The target was an Mrr N-terminal domain-containing protein from Bacteroidota.

Target sequence: MPLSENQLVVPALLAMLNSPNGSILTSDLIDHISRQFTLDGQDLSPLLNRNDEKYTQIVRNLKSHKTFVKKGFAEEFEGGFRITPEGVNWLEDNGFIPED

Starting minibinder sequence: NRKREKSERFLDRQIKKNRDFYEKELGVDVDAFRAEVLARVDAVVDEPSFTVSKTWTIIQRVLDEN

Modelled complex:
């Protein structure tokens, strides 16, 4: 069962933000998202869904639809994504950066 | 000073998540890095446009200078 692009925006930007230079490889992002949404009980049985189909579908949707580039929240590079200052500011404005 | 507290917490979270990369891959002295970032934050934190994204940008710039 495919993940919604809207569900991925915040988890993907946070994964980028928490990476060493704001950059995450596509494979690492797919792994992070797959693990997060599997643990949340969305039953996409790992034995029935091949990992390469999940990775391919996620990458195609995020890149082909220009999900981050259209809003300026991240830049695309070969193999991955890098969050922009605009993306960090957006996360802060919407309360997704912890303040404790 | 609220902006300053936010920046310090944000920086400490970035260090916590990336300490191994900073120390092992970049050879960064994390204590010196923290002090330098905070000094640069202190120089601009009173500007009306200052945000957490500015702190993140400072972090990236200091890393690039290493």
């Amino acid at each position: 069962m495919p993940l919604s692009e809207n569900q991925l925006v915040v988890p993907a930007l946070l994964a980028m933000l928490n990476s060493p230079n704001g950059s995450i490889l596509t494979s690492d992002l797919i792994d992070h998202i797959s693990r997060q949404f599997t643990l949340d009980g969305q039953d996409l049985s790992p034995l029935l869904n091949r990992n390469d189909e999940k990775y391919t579908q996620i990458v195609r949707n995020l890149k082909s639809h220009k999900t981050f580039v259209k809003k300026g929240f991240a830049e695309e590079f070969e193999g991955g994504f890098r969050i922009t200052p605009e993306g960090v500011n957006w996360l802060e404005d919407n309360g997704f950066i912890p303040e404790d | 000073n609220r902006k300053r507290e936010k920046s310090e917490r944000f920086l400490d979270r970035q260090i916590k998540k990336n300490r191994d990369f900073y120390e092992k891959e970049l050879g960064v002295d994390v204590d010196a890095f923290r002090a330098e970032v905070l000094a640069r934050v202190d120089a601009v934190v009173d500007e009306p446009s200052f945000t957490v994204s500015k702190t993140w940008t400072i972090i990236q710039r200091v890393l690039d200078e290493n």

Binding was never measured, and all structures and outcomes described here are computational predictions.

## Trial 1: Arg9Leu/Gln60Tyr

Arg9Leu/Gln60Tyr was far inferior to the starting design by the score. In helix 1 of the binder, Arg9 had hydrogen-bonded to the backbone of target Glu99 and rested against Asp100, while Gln60 in helix 3 had touched target Asn21. The variant could not be placed reliably on the target. Leucine offers neither charge nor a side-chain hydrogen bond to that acidic loop, but its effect could not be separated from that of the tyrosine.

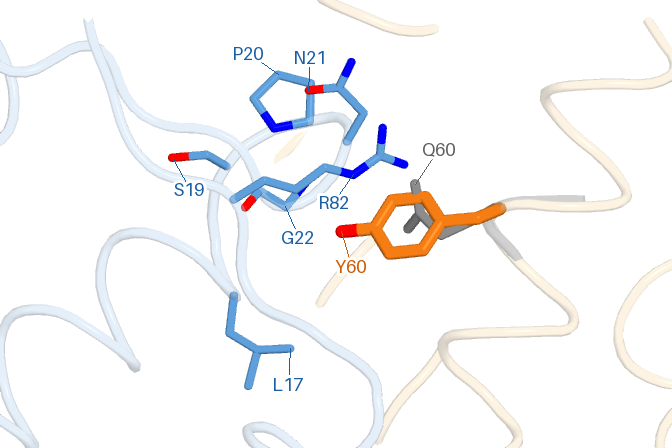
Gln60Tyr overlaid on the earlier pose near target Pro20, Asn21 and Gly22, with the old side chain gray, the new one orange and target residues blue. In every panel, a dashed line is a polar contact in that particular model; some don't hold up in repeat predictions, and the text doesn't count them.

## Trial 2: Asn18Leu

Asn18Leu, in helix 1, was predicted to impair binding severely. The binder's asparagine had lain against Pro20 in a target loop, and with leucine no dependable binding mode emerged. A nonpolar side chain would ordinarily suit a proline neighbour, so this contact did not explain the loss.

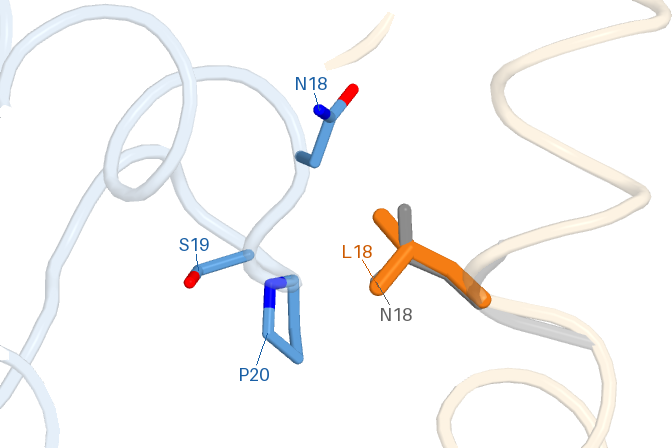
Binder Asn18Leu overlaid on the earlier pose, beside target Asn18, Ser19 and Pro20.

## Trial 3: Val52Pro

By the score, Val52Pro was inferior to the starting design. Val52, early in helix 3, had contacted target Glu92 and hydrogen-bonded to it through the binder's backbone. Proline has no amide hydrogen to donate, which was a plausible cause, although the variant's placement was too uncertain to confirm it.

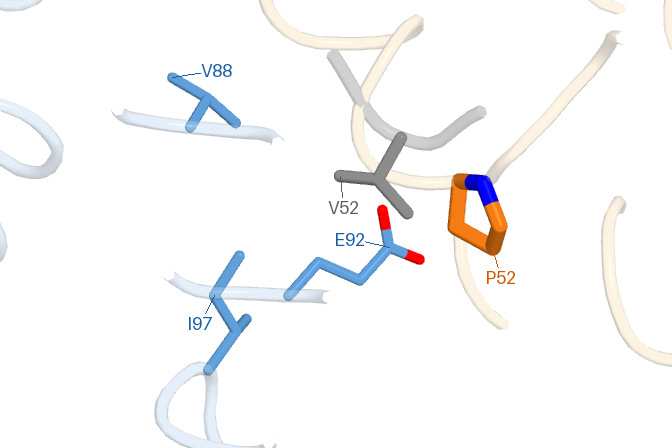
Val52Pro with target Val88, Glu92 and Ile97.

## Trial 4: Phe10Thr/Gln60Tyr

The pair Phe10Thr/Gln60Tyr was predicted to impair binding, leaving the starting design as the current lead. Phe10 in helix 1 had made hydrophobic contact with target Leu17 and Ile97, which a small, polar threonine would probably cover poorly. However, the glutamine beside target Asn21 changed too, and without a trustworthy model of the complex neither replacement could be singled out.

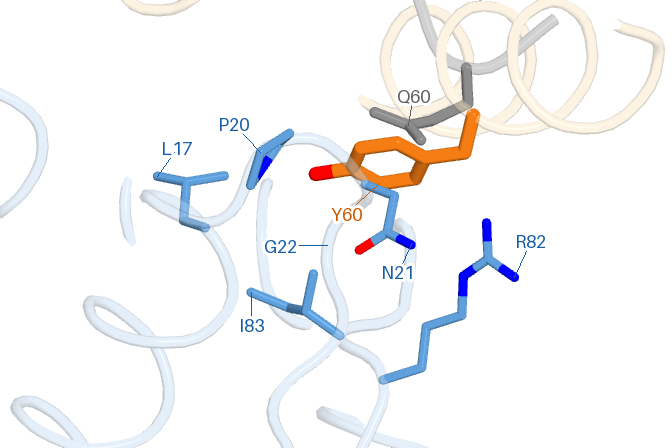
Gln60Tyr near target Pro20, Asn21, Gly22 and Arg82.

## Trial 5: Phe21His

Phe21His was superior by the score and became the current lead. Both the old and the new ring at this helix 1 position leaned on target Pro20. Histidine may have preserved a flat face for the proline while tolerating solvent better, but the contact itself was unchanged and gave no clear explanation.

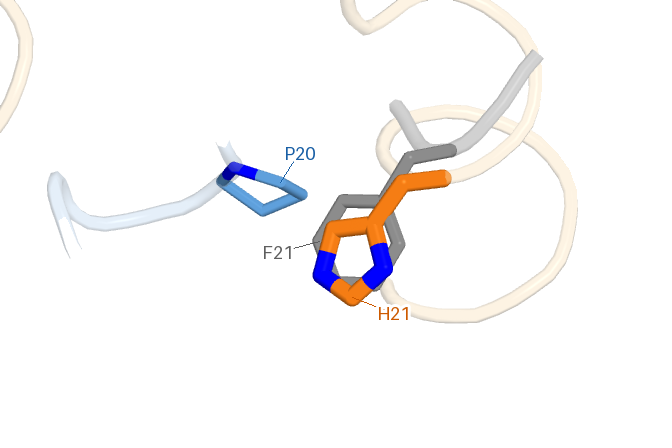
Phe21His beside target Pro20.

## Trial 6: Val52His

Adding Val52His to the current lead was predicted to impair binding. Histidine retained the backbone hydrogen bond and packing with target Glu92, formed a further hydrogen bond to it, and reached target Ile97. These extra contacts did not account for the result; one possibility was the cost of partly burying a polar ring beside isoleucine.

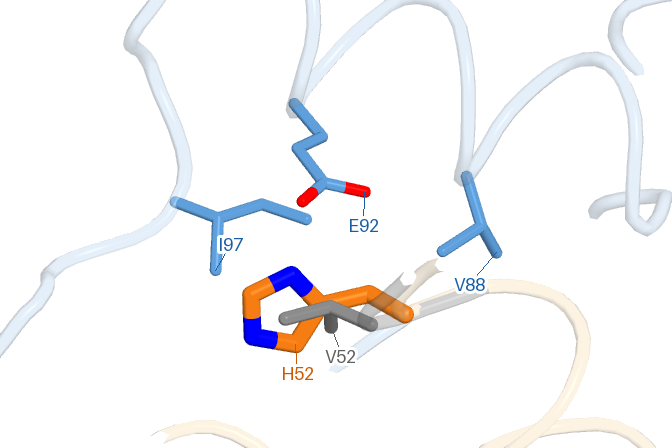
Val52His among target Val88, Glu92 and Ile97.

## Trial 7: Gln14Phe/Ser53Asp

Gln14Phe/Ser53Asp proved greatly inferior by the score. Gln14 in helix 1 had hydrogen-bonded to the backbone of target Leu17. Ser53 in helix 3 had done likewise with target Pro85 while touching Val88 and Asn89. No reliable arrangement was found for the variant. Phenylalanine cannot make glutamine's side-chain bond, and aspartate would bring a charge close to the nonpolar Val88, so either could have contributed.

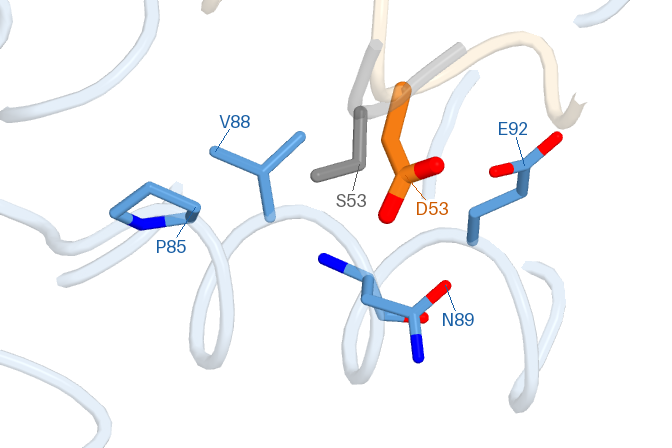
Ser53Asp overlaid on the earlier pose, with target Pro85, Val88, Asn89 and Glu92.

## Trial 8: Val52Leu

Val52Leu was predicted to improve binding and was carried forward with Phe21His. Leucine kept valine's backbone hydrogen bond and packing with target Glu92 and extended to target Ile97. Histidine had also reached Ile97, which suggested that the added length helped when the side chain was nonpolar. Elsewhere, binder Tyr22 met target Pro20, and binder Thr51 and Ser53 gained hydrogen bonds to target Asn89, in the serine's case replacing a packing contact.

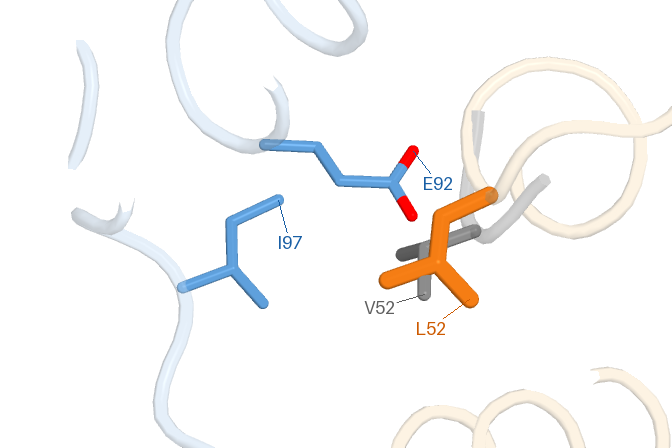
Val52Leu with target Glu92 and Ile97.

## Trial 9: Arg13His/Trp56Leu

Against the current lead, Arg13His/Trp56Leu was far inferior by the score. Arg13 in helix 1 had lain along target Pro98 and hydrogen-bonded to its backbone. Trp56 in helix 3 had covered a hydrophobic patch formed by target Leu17, Ile83, Pro85 and Val88. Both new side chains were shorter and may have failed to reach these partners, but the modelled complex was too uncertain to tell.

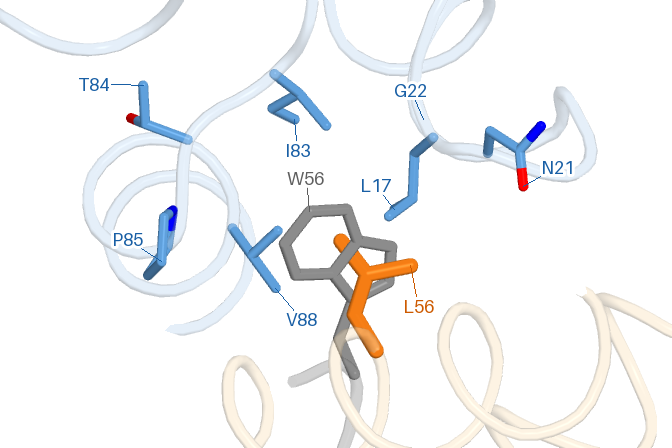
Trp56Leu facing target Leu17, Ile83, Pro85 and Val88.

## Trial 10: Phe10His

Phe10His was predicted to impair binding greatly. Phenylalanine had sat against target Leu17 and Ile97, whereas the histidine variant had no well-defined position on the target. The exchange that had helped at binder position 21 thus did not transfer, probably because these aliphatic partners called for a more hydrophobic ring.

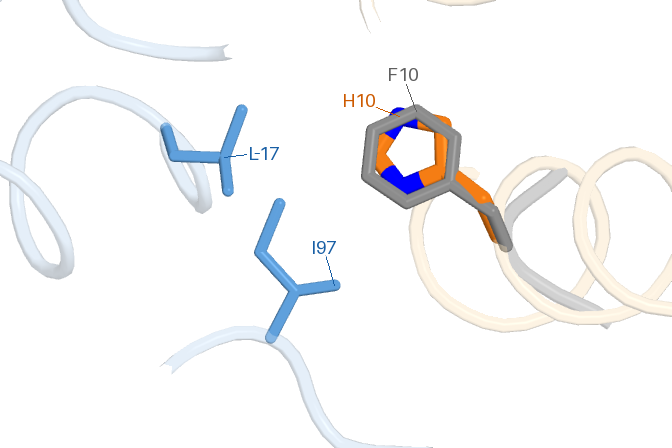
Phe10His overlaid on the earlier pose, next to target Leu17 and Ile97.

## Trial 11: Trp56Ile

The single replacement Trp56Ile gave a design far inferior by the score. Without the indole ring spanning target Leu17, Ile83, Pro85 and Val88, the binder could not be positioned with confidence. Since isoleucine is also nonpolar, the patch appeared to require breadth as well as hydrophobicity.

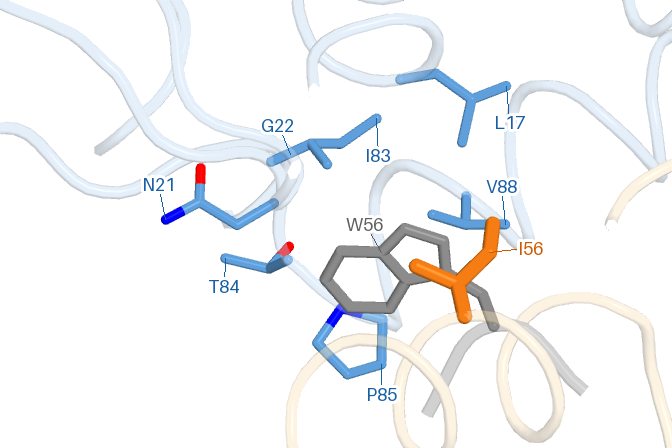
Trp56Ile with target Leu17, Ile83, Pro85 and Val88.

## Trial 12: Ser53Arg

Ser53Arg was predicted to impair binding. Serine had fitted against target Pro85 and Val88 and hydrogen-bonded to Asn89. Arginine touched Pro85 and Asn89 and formed a salt bridge with target Glu86, but gave up that hydrogen bond and the Val88 contact. Binder Trp56 gained contact with target Asn21 and Gly22, while binder Tyr22 left target Pro20 and binder Asn18 lost a hydrogen bond to the backbone of target Asn18. The long side chain may have shifted the interface at a cost the salt bridge did not repay.

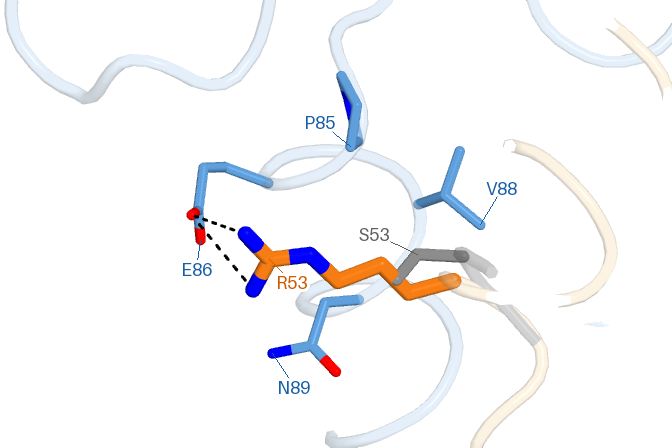
Ser53Arg beside target Pro85, Glu86, Val88 and Asn89.

## Trial 13: Gln60Met/Leu63Val

Gln60Met/Leu63Val, both in helix 3, was inferior by the score. Methionine stayed against target Asn21 but lacked glutamine's hydrogen bond to the backbone of target Pro20. Binder position 63 remained peripheral, grazing Asn21 instead of Pro20. The contacts of binder Asn18, Tyr22 and Trp56 changed as in the preceding trial, and Thr51 lost its bond to target Asn89. The missing hydrogen bonds offered a likely reason, though neither replacement was tested alone.

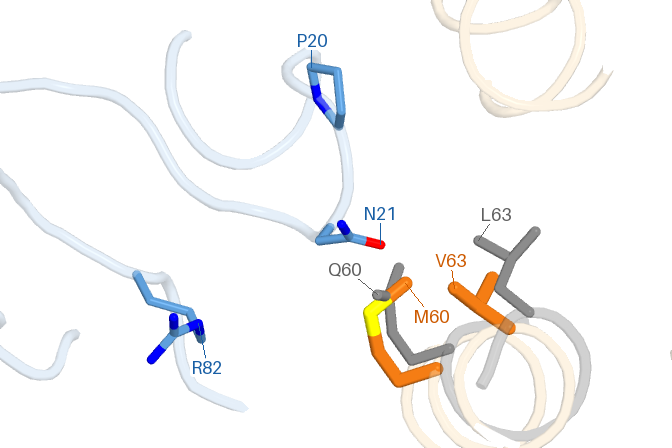
Gln60Met/Leu63Val near target Pro20, Asn21 and Arg82.

## Trial 14: Phe10Ile

Phe10Ile was predicted to impair binding sharply. The binder adopted a different pose, in which isoleucine met target Gly95 and Phe96 instead of Leu17 and Ile97. Together with the histidine variant, and consistent with the threonine one, this suggested that the original arrangement depended on a side chain both aromatic and hydrophobic.

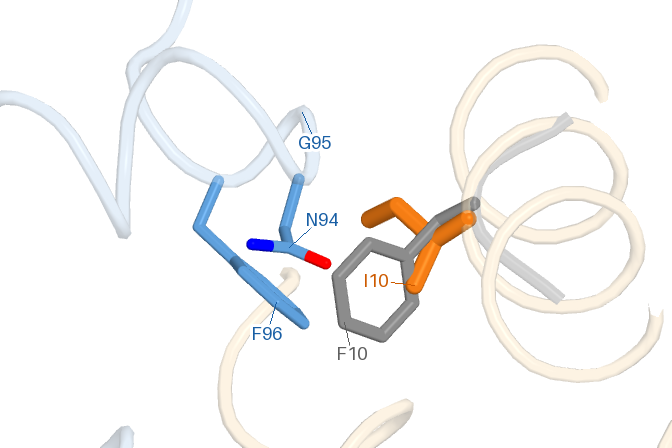
Phe10Ile with the old binder overlaid on the new pose, near target Asn94, Gly95 and Phe96.

## Trial 15: Gln60Tyr

On its own, Gln60Tyr was far inferior to the current lead by the score. Tyrosine kept glutamine's bond to the backbone of target Pro20 and its contact with Asn21, and added packing against Pro20 and bonds to the backbones of target Ser19 and Gly22. The contacts therefore left the loss unexplained, although the ring may have been awkward to accommodate at this loop. Tyrosine might also have contributed to the outcomes of trials 1 and 4.

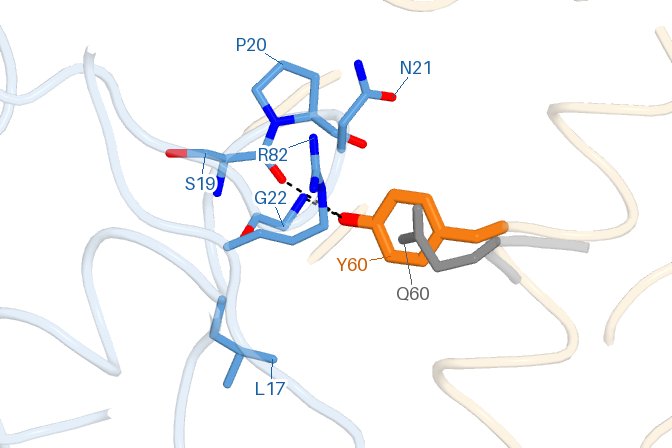
Gln60Tyr with target Ser19, Pro20, Asn21 and Gly22.

## Trial 16: Trp56Gln

The replacement Trp56Gln was predicted to impair binding severely. Glutamine still touched target Leu17 and Val88 but no longer reached Ile83 or Pro85, and a new hydrogen bond from binder Gln60 to the backbone of target Asn21 did not compensate. As with leucine and isoleucine, incomplete coverage of the hydrophobic patch was the simplest interpretation.

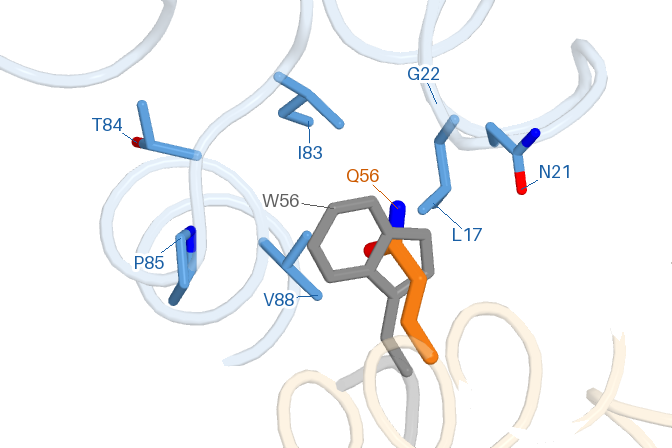
Trp56Gln opposite target Leu17, Ile83, Pro85 and Val88.

## Trial 17: Ser53Gly/Thr57Leu

Ser53Gly/Thr57Leu was superior by the score, and both helix 3 replacements were kept. Glycine gave up serine's packing against target Pro85 and Val88 but hydrogen-bonded to Asn89 through its own backbone. Leucine settled against Pro85, which threonine had only brushed. Binder Thr51, Leu52 and Trp56 gained packing with target Asn89, Val88 and Asn21, respectively. In helix 1, Phe10 lost contact with target Ile97, and Gln14 and Asn18 lost their bonds to the backbones of target Leu17 and Asn18. Removing one side chain and enlarging another a turn away may have seated helix 3 more closely, but their separate contributions were unknown.

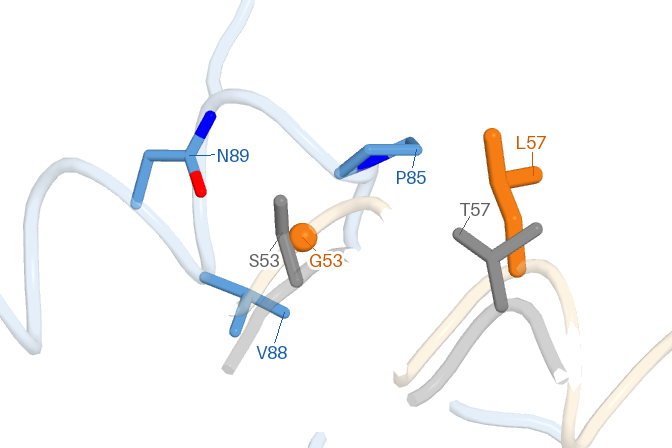
Ser53Gly/Thr57Leu with target Pro85, Val88 and Asn89.

## The resulting design and the target's preferences

The best design overall carried Phe21His/Val52Leu/Ser53Gly/Thr57Leu. It was far superior to the starting design by the score, and its interface was predicted with confidence.

Final sequence: NRKREKSERFLDRQIKKNRDHYEKELGVDVDAFRAEVLARVDAVVDEPSFTLGKTWLIIQRVLDEN

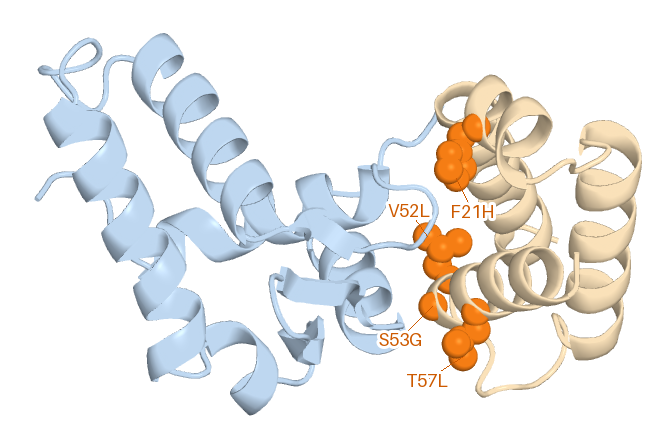
The whole final complex, with the target pale blue, the binder pale orange and the side chains that differ from the start as orange spheres.

The predictions favored a binder built around two large hydrophobic rings: Phe10 against target Leu17, and Trp56 across target Leu17, Ile83 and Val88. Around these, they favored leucine at position 52, reaching target Ile97, and glycine at 53 paired with leucine at 57, along the target helix bearing Pro85 and Asn89. At the target's Pro20 and Asn21 loop they preferred polar binder residues, namely Asn18, His21 and Gln60. Binder Lys6 and Arg9 supplied positive charge to target Glu92 and Glu99, and Arg13 lay against target Pro98, although none of these was tested in isolation.

The predictions disfavored smaller or more polar side chains at binder positions 10 and 56, leucine at 18, proline or histidine at 52, arginine at 53 and tyrosine at 60. Added hydrogen bonds or salt bridges were not sufficient for predicted improvement, and a side chain's size and polarity appeared to be better guides to its fit.